# Tuning a nanobody against a Maricaulis toxin

The nanobody covers a mostly helical surface on a toxin from Maricaulis, where charged and polar side chains mingle with hydrophobic ones. All structures and outcomes here are computed predictions, and none has been confirmed by experiment.

Target sequence, possibly one domain of the toxin: MAAKPHLTRAARDDLDSIWRFSARNWSVRQANAYTRTIQEAIARLSLFPQSGQLFGDWRPGIRILQSGDHLIVYRLADDRIEIVRILHGHMDVEGLFGPQR

Starting nanobody: QVQLVESGGGSVQAGGSLRLSCVASGDISSINAFGWFRQAPGKEREGVAALRARLDVTYYADSVKGRFTVSLDNAKNTVYLQMNSLKPEDTALYYCAASRDKWVITLDPEDYDYWGQGTQVTVSA

Numbering is sequential along each chain, with no antibody scheme. Each round makes one mutation in the binder, usually in the recognition loops CDR2 or CDR3. It is compared with the template, the best design so far, and is carried forward only where stated.

## Round 1: I105F

Q: Ile105 in CDR3 rests against target Trp19 and Val28, and its backbone hydrogen-bonds to target Asn32. If the template acquires I105F, which way does predicted binding move?

A: Sharply downward. The variant has no reliable placement on the target. A rigid phenyl ring may be too bulky for this hydrophobic spot.

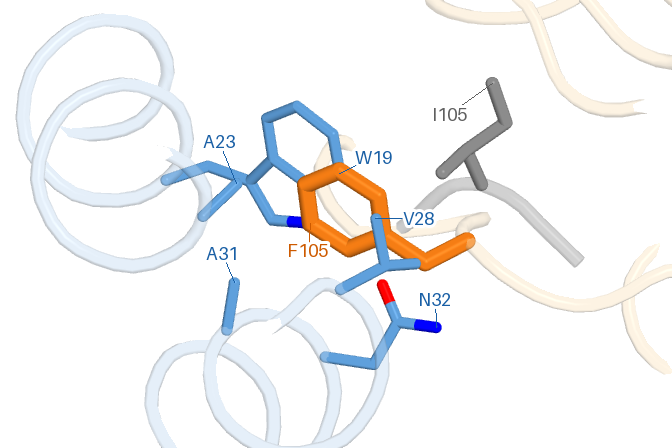
I105F is overlaid on the template's pose near target Trp19, Val28 and Asn32, with the old side chain gray, the new one orange and target residues blue. In every panel, a dashed line is a polar contact in that particular model; the text follows the consensus of the predictions, so the two can differ.

## Round 2: D101S

Q: Asp101 in CDR3 forms a salt bridge with target Lys4 and a backbone hydrogen bond to target Gln39. A colleague asks how D101S compares with the template. What do you expect?

A: It is predicted to bind far more poorly, and its position on the target is uncertain. Serine gives up both charge and bulk, and the contacts do not establish which loss matters.

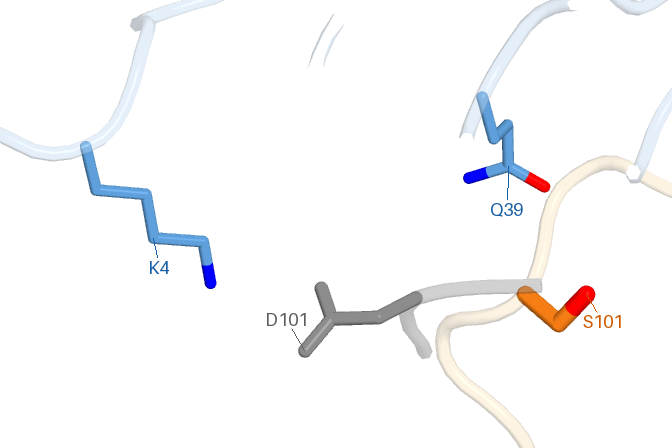
D101S is overlaid on the template's pose beside target Lys4 and Gln39.

## Round 3: V104P

Q: Val104 in CDR3 lies against target Asn32 and Arg36. Is V104P positive, negative or null for predicted affinity?

A: Strongly negative, with no trustworthy bound structure. Both neighbours in the loop hydrogen-bond to the target through their backbones, and proline's ring could pull them out of line.

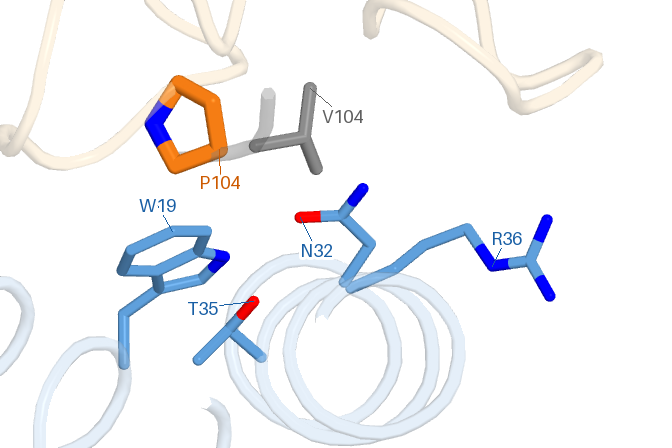
V104P is shown with target Trp19, Asn32, Thr35 and Arg36.

## Round 4: I105T

Q: Ile105 supplies hydrophobic contact with target Trp19 and Val28. Does I105T improve modelled binding, or is it a liability?

A: It is a large liability, and the binder finds no clear docking position. Threonine branches like isoleucine but is shorter and carries a hydroxyl, which probably suits these nonpolar partners poorly.

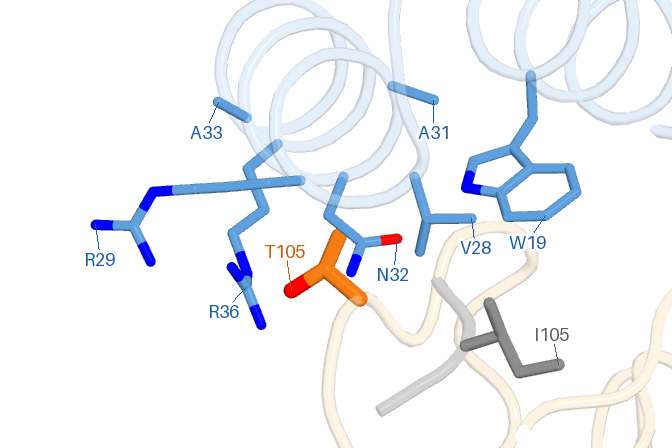
I105T is overlaid on the template's pose near target Trp19, Val28 and Asn32.

## Round 5: R54Y

Q: Arg54 in CDR2 makes a salt bridge with target Asp16. Does binding get worse or better with R54Y?

A: Much worse, by prediction, and the complex is poorly defined. Tyrosine can donate a hydrogen bond but has no positive charge, so the lost pairing with Asp16 is the likely cause.

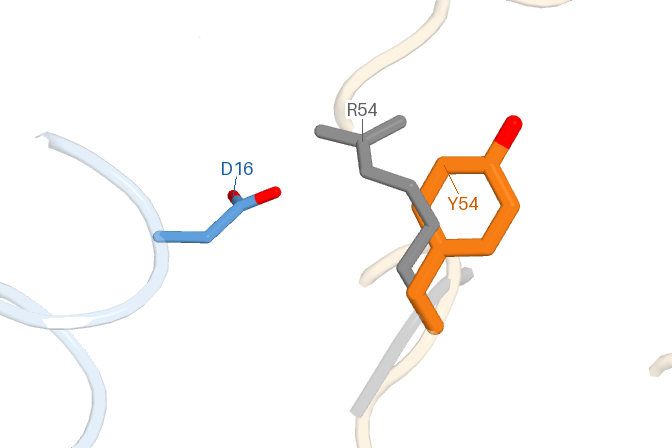
R54Y is shown with target Asp16.

## Round 6: W103N

Q: Trp103 in CDR3 nestles among target Leu7, Arg12, Leu15, Asp16 and Gln39. It hydrogen-bonds to Asp16 and the backbone of Arg12, while its own backbone bonds to target Thr35 and Gln39. Would ordering W103N give me a better binder?

A: No, a far worse one is predicted, with no dependable pose. Asparagine can form hydrogen bonds, but it presumably leaves much of the space around the indole ring empty.

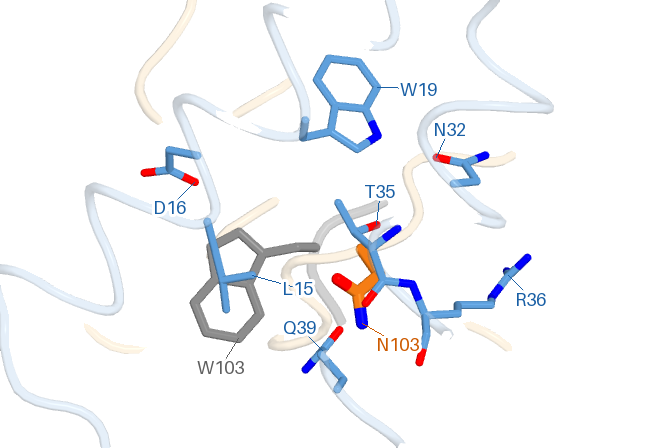
W103N is overlaid on the template's pose near target Leu15, Asp16, Thr35 and Gln39.

## Round 7: V57I

Q: Val57 in CDR2 leans on target Trp19. If the template takes on V57I, in which direction does binding go?

A: Downward in the prediction, plainly though not drastically. The new contacts cannot be read with confidence. Isoleucine adds just one carbon, so the fit against Trp19 may already be snug.

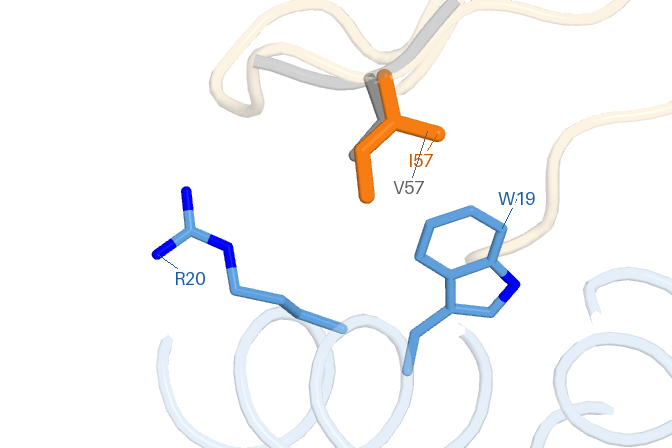
V57I is shown with target Trp19 and Arg20.

## Round 8: N32G

Q: The binder's own Asn32, in CDR1, only grazes target Asp16. My colleague wonders whether N32G binds more weakly or more strongly. What is your opinion?

A: Far more weakly, as computed, and without a settled pose. So faint a contact does not explain this. Glycine may loosen CDR1 or remove support for neighbouring loops.

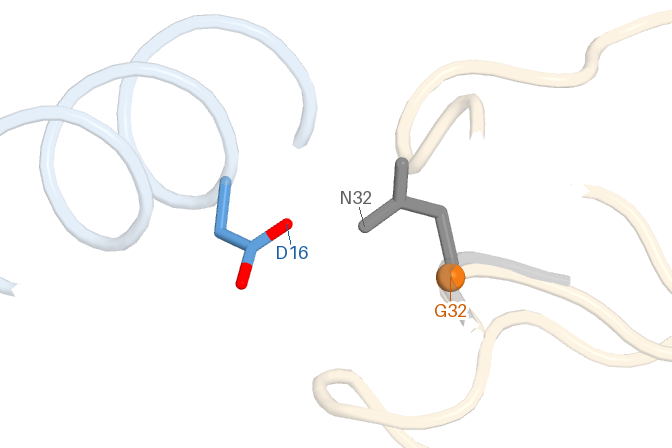
N32G is overlaid on the template's pose near target Asp16.

## Round 9: D111F

Q: Asp111 in CDR3 forms a salt bridge with target Arg36. How would you rate D111F for affinity?

A: Heavily negative in the prediction, which leaves the binder's placement in doubt. Aromatic rings can stack against arginine, but here that seems no substitute for an opposite charge.

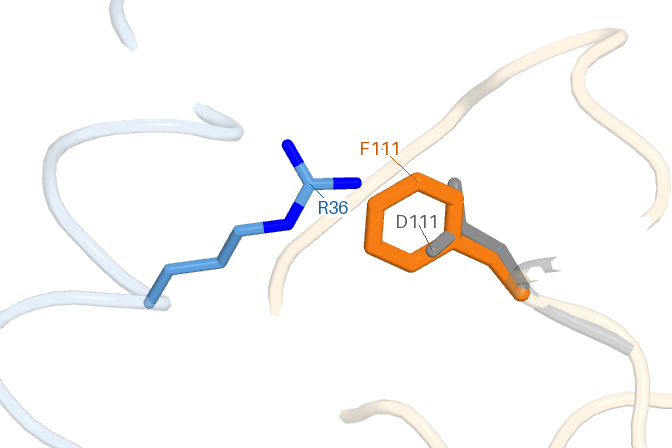
D111F is overlaid on the template's pose beside target Arg36.

## Round 10: L55P

Q: Leu55 in CDR2 sits against target Asp16, Trp19 and Arg20. Does L55P help binding or hinder it?

A: It is predicted to hinder it greatly, and no convincing complex emerges. Proline lacks leucine's reach and may also bend the loop that presents binder Arg52 and Arg54.

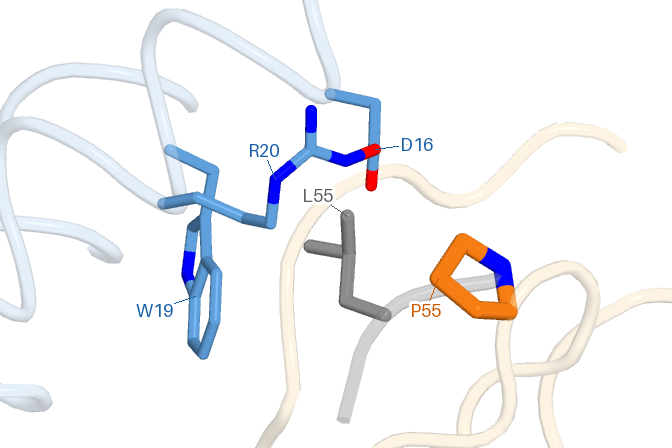
L55P is shown with target Asp16, Trp19 and Arg20.

## Round 11: R52K

Q: Arg52 in CDR2 forms a salt bridge with target Asp16 and lies against target Trp19. Is modelled binding better or worse with R52K?

A: Plainly worse, with an uncertain pose. Lysine keeps the charge, which suggests that shape matters too. Arginine's flat guanidinium group can pair with a carboxylate while resting on an aromatic ring.

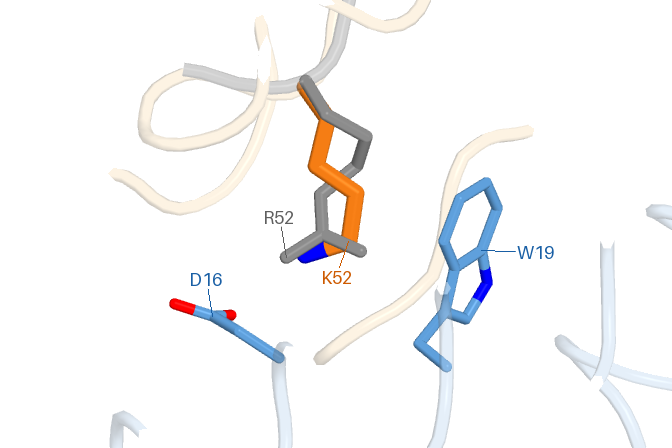
R52K is shown with target Asp16 and Trp19.

## Round 12: I105L

Q: Ile105 touches target Trp19 and Val28, with a backbone hydrogen bond to target Asn32. Would ordering I105L give me a better binder?

A: Yes, a far better one is predicted, and it becomes the template. Leu105 keeps the same contacts. Elsewhere, binder Trp103 gains packing against target Thr35, and binder Asp101 loses its salt bridge with target Lys4. Leucine matches isoleucine in size and hydrophobicity but branches farther from the backbone, which may let the loop seat better.

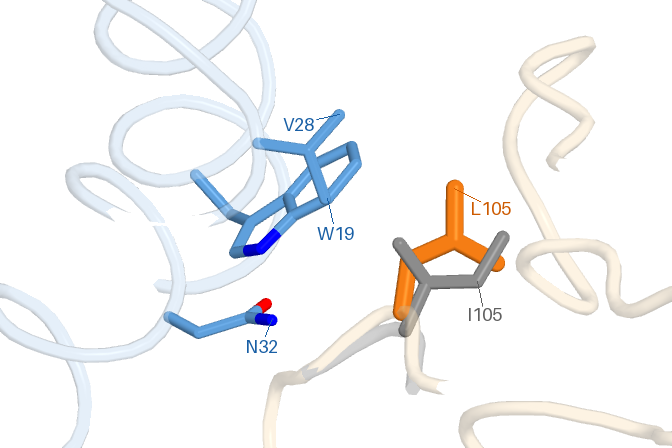
I105L is shown with target Trp19, Val28 and Asn32.

## Round 13: W103L

Q: Trp103 now packs against target Thr35 as well as Leu7, Arg12, Leu15, Asp16 and Gln39, with its hydrogen bonds intact. If the template acquires W103L, where does predicted binding go?

A: Steeply down, and the binder has no secure placement. Hydrophobicity alone seems insufficient, since leucine lacks both the broad ring and its hydrogen-bond donor.

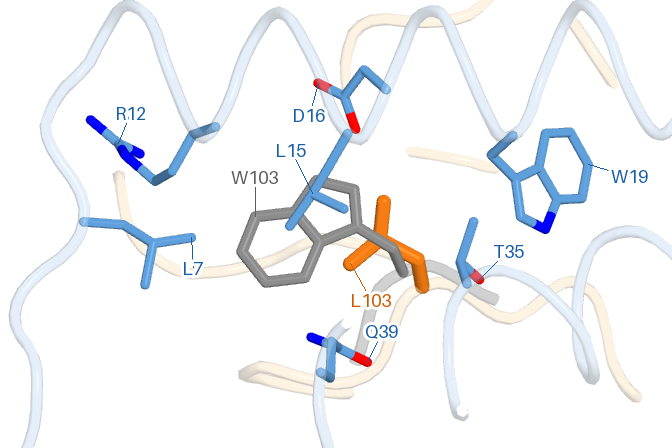
W103L is shown with target Leu7, Arg12, Leu15, Asp16, Thr35 and Gln39.

## Round 14: D56R

Q: Asp56 in CDR2 just brushes target Arg20. A colleague asks whether D56R binds differently from the template. What would you say?

A: It is expected to bind much more poorly. Arg56 makes no consistent contact with the target. A long, positive side chain may be repelled by Arg20 or disturb a loop that already holds Arg52 and Arg54.

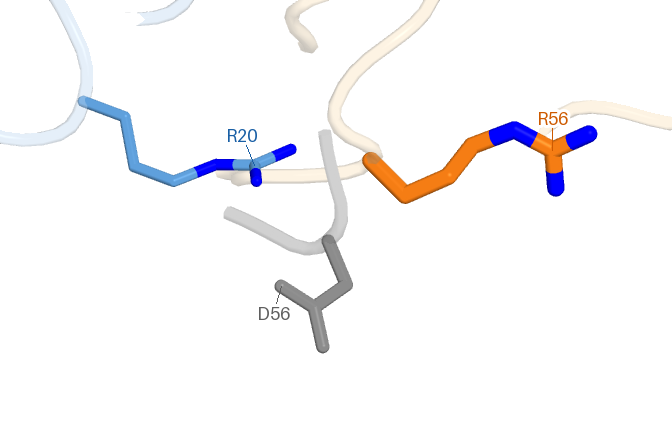
D56R is shown with target Arg20.

## Round 15: D56S

Q: Asp56 has only that marginal contact with target Arg20. Is D56S positive, negative or null for predicted affinity?

A: Essentially null, so the template keeps aspartate. Ser56 has no lasting contact with the target. The negative charge appears dispensable, which suggests that the penalty for D56R comes from what arginine adds.

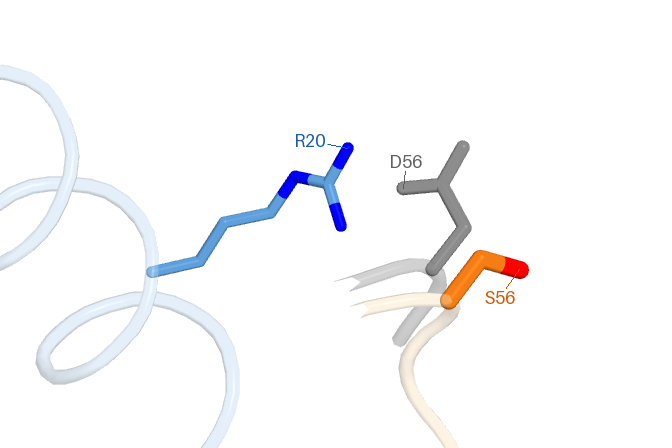
D56S is shown with target Arg20.

## Round 16: N32G

Q: In the Leu105 template, binder Asn32 lightly touches target Arg12 and Asp16. Is N32G an improvement or a liability in this setting?

A: A severe liability in the prediction, again with no reliable pose. The contacts remain too slight to account for it, but the same result in two templates hints at a structural role for this asparagine.

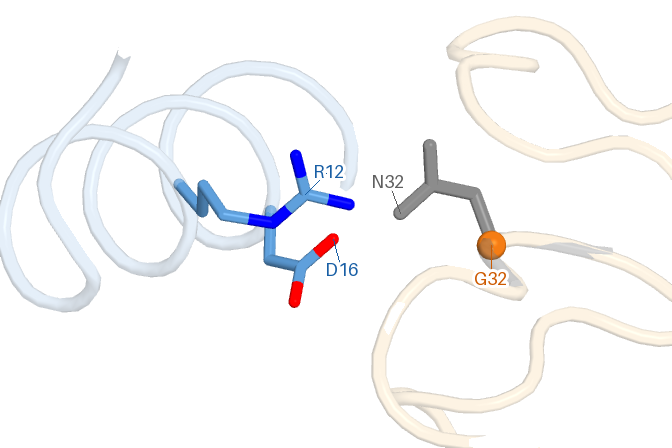
N32G is overlaid on the template's pose near target Arg12 and Asp16.

## Round 17: W103T

Q: Trp103 packs and hydrogen-bonds between target residues such as Leu15, Asp16, Thr35 and Gln39. Does computed binding get worse or better with W103T?

A: Far worse, and the bound arrangement is unresolved. Like asparagine and leucine, threonine is probably too small to bridge the surfaces that tryptophan joins.

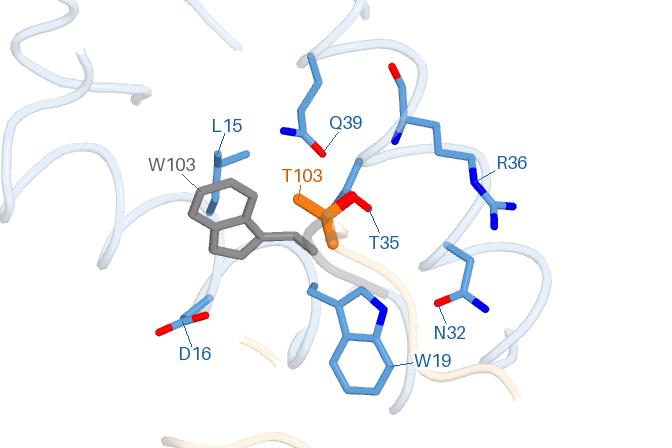
W103T is overlaid on the template's pose near target Leu15, Asp16, Thr35 and Gln39.

## Round 18: D101T

Q: Asp101 now contacts the target only through its backbone hydrogen bond to target Gln39. Would ordering D101T give me a better binder?

A: Yes, a plainly better one by prediction, and it becomes the template. Thr101 keeps the same bond, so the contacts do not explain the gain. Its branched side chain may steady the loop, with no salt bridge left to lose. Serine fared badly in a template that still had the bridge, so side chain and context cannot be separated.

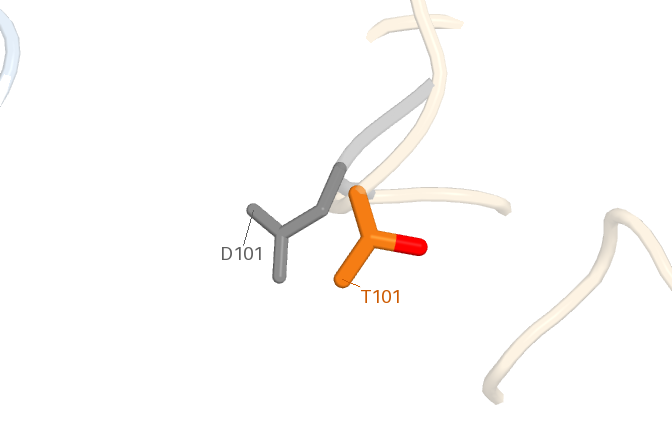
D101T is shown with no target residue close enough to be drawn.

## Round 19: D111H

Q: Asp111 retains its salt bridge with target Arg36. If the template acquires D111H, which way does predicted binding move?

A: Far downward, with no well-defined complex. Histidine, like phenylalanine, offers a ring and no negative charge, so Arg36 probably needs an acidic partner.

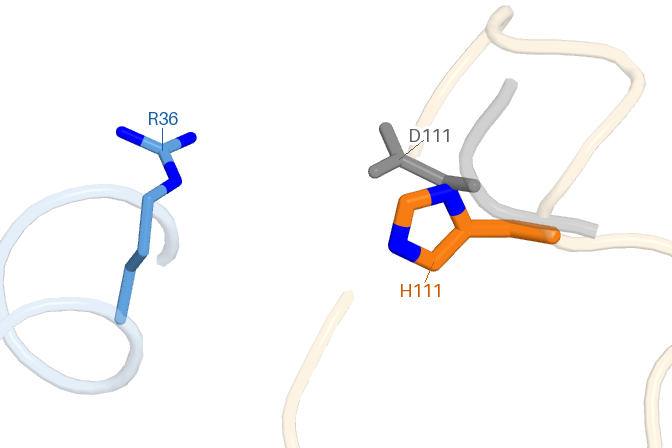
D111H is shown with target Arg36.

## What this target wants from a binder

The best design carries I105L and D101T. It is predicted to bind far better than the starting nanobody, though its modelled interface is only moderately certain.

Final nanobody: QVQLVESGGGSVQAGGSLRLSCVASGDISSINAFGWFRQAPGKEREGVAALRARLDVTYYADSVKGRFTVSLDNAKNTVYLQMNSLKPEDTALYYCAASRTKWVLTLDPEDYDYWGQGTQVTVSA

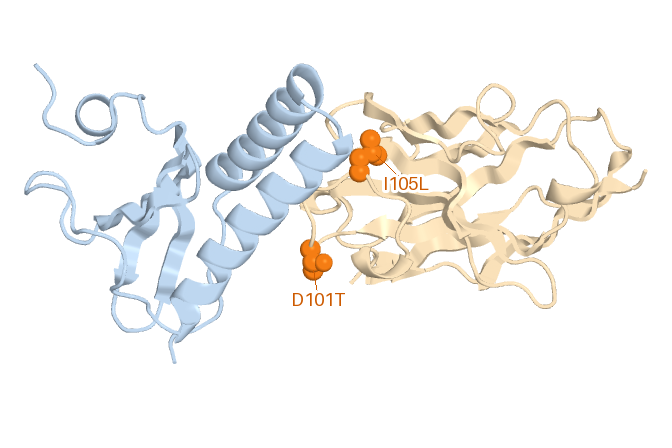
The whole final complex shows the target in pale blue, the binder in pale orange and the side chains that differ from the start as orange spheres.

In CDR3, the predictions favor tryptophan at 103, where a large ring packs and hydrogen-bonds among target Leu7, Arg12, Leu15, Asp16, Thr35 and Gln39. At 105 they favor leucine against target Trp19 and Val28, ahead of isoleucine and the bulkier or more polar alternatives tried. Val104 covers target Asn32 and Arg36, and Asp111 gives Arg36 an opposite charge. Alongside Leu105, threonine is preferred to aspartate at 101, whose backbone holds target Gln39.

In CDR2, they favor arginines at 52 and 54 to meet target Asp16, with hydrophobic Leu55 and compact Val57 against target Trp19. Position 56 accepts aspartate or serine.

The predictions argue against shrinking Trp103, removing the charge at 54 or 111, and placing proline at 55 or 104. They also disfavor arginine at 56, glycine at binder position 32, and even the conservative R52K and V57I.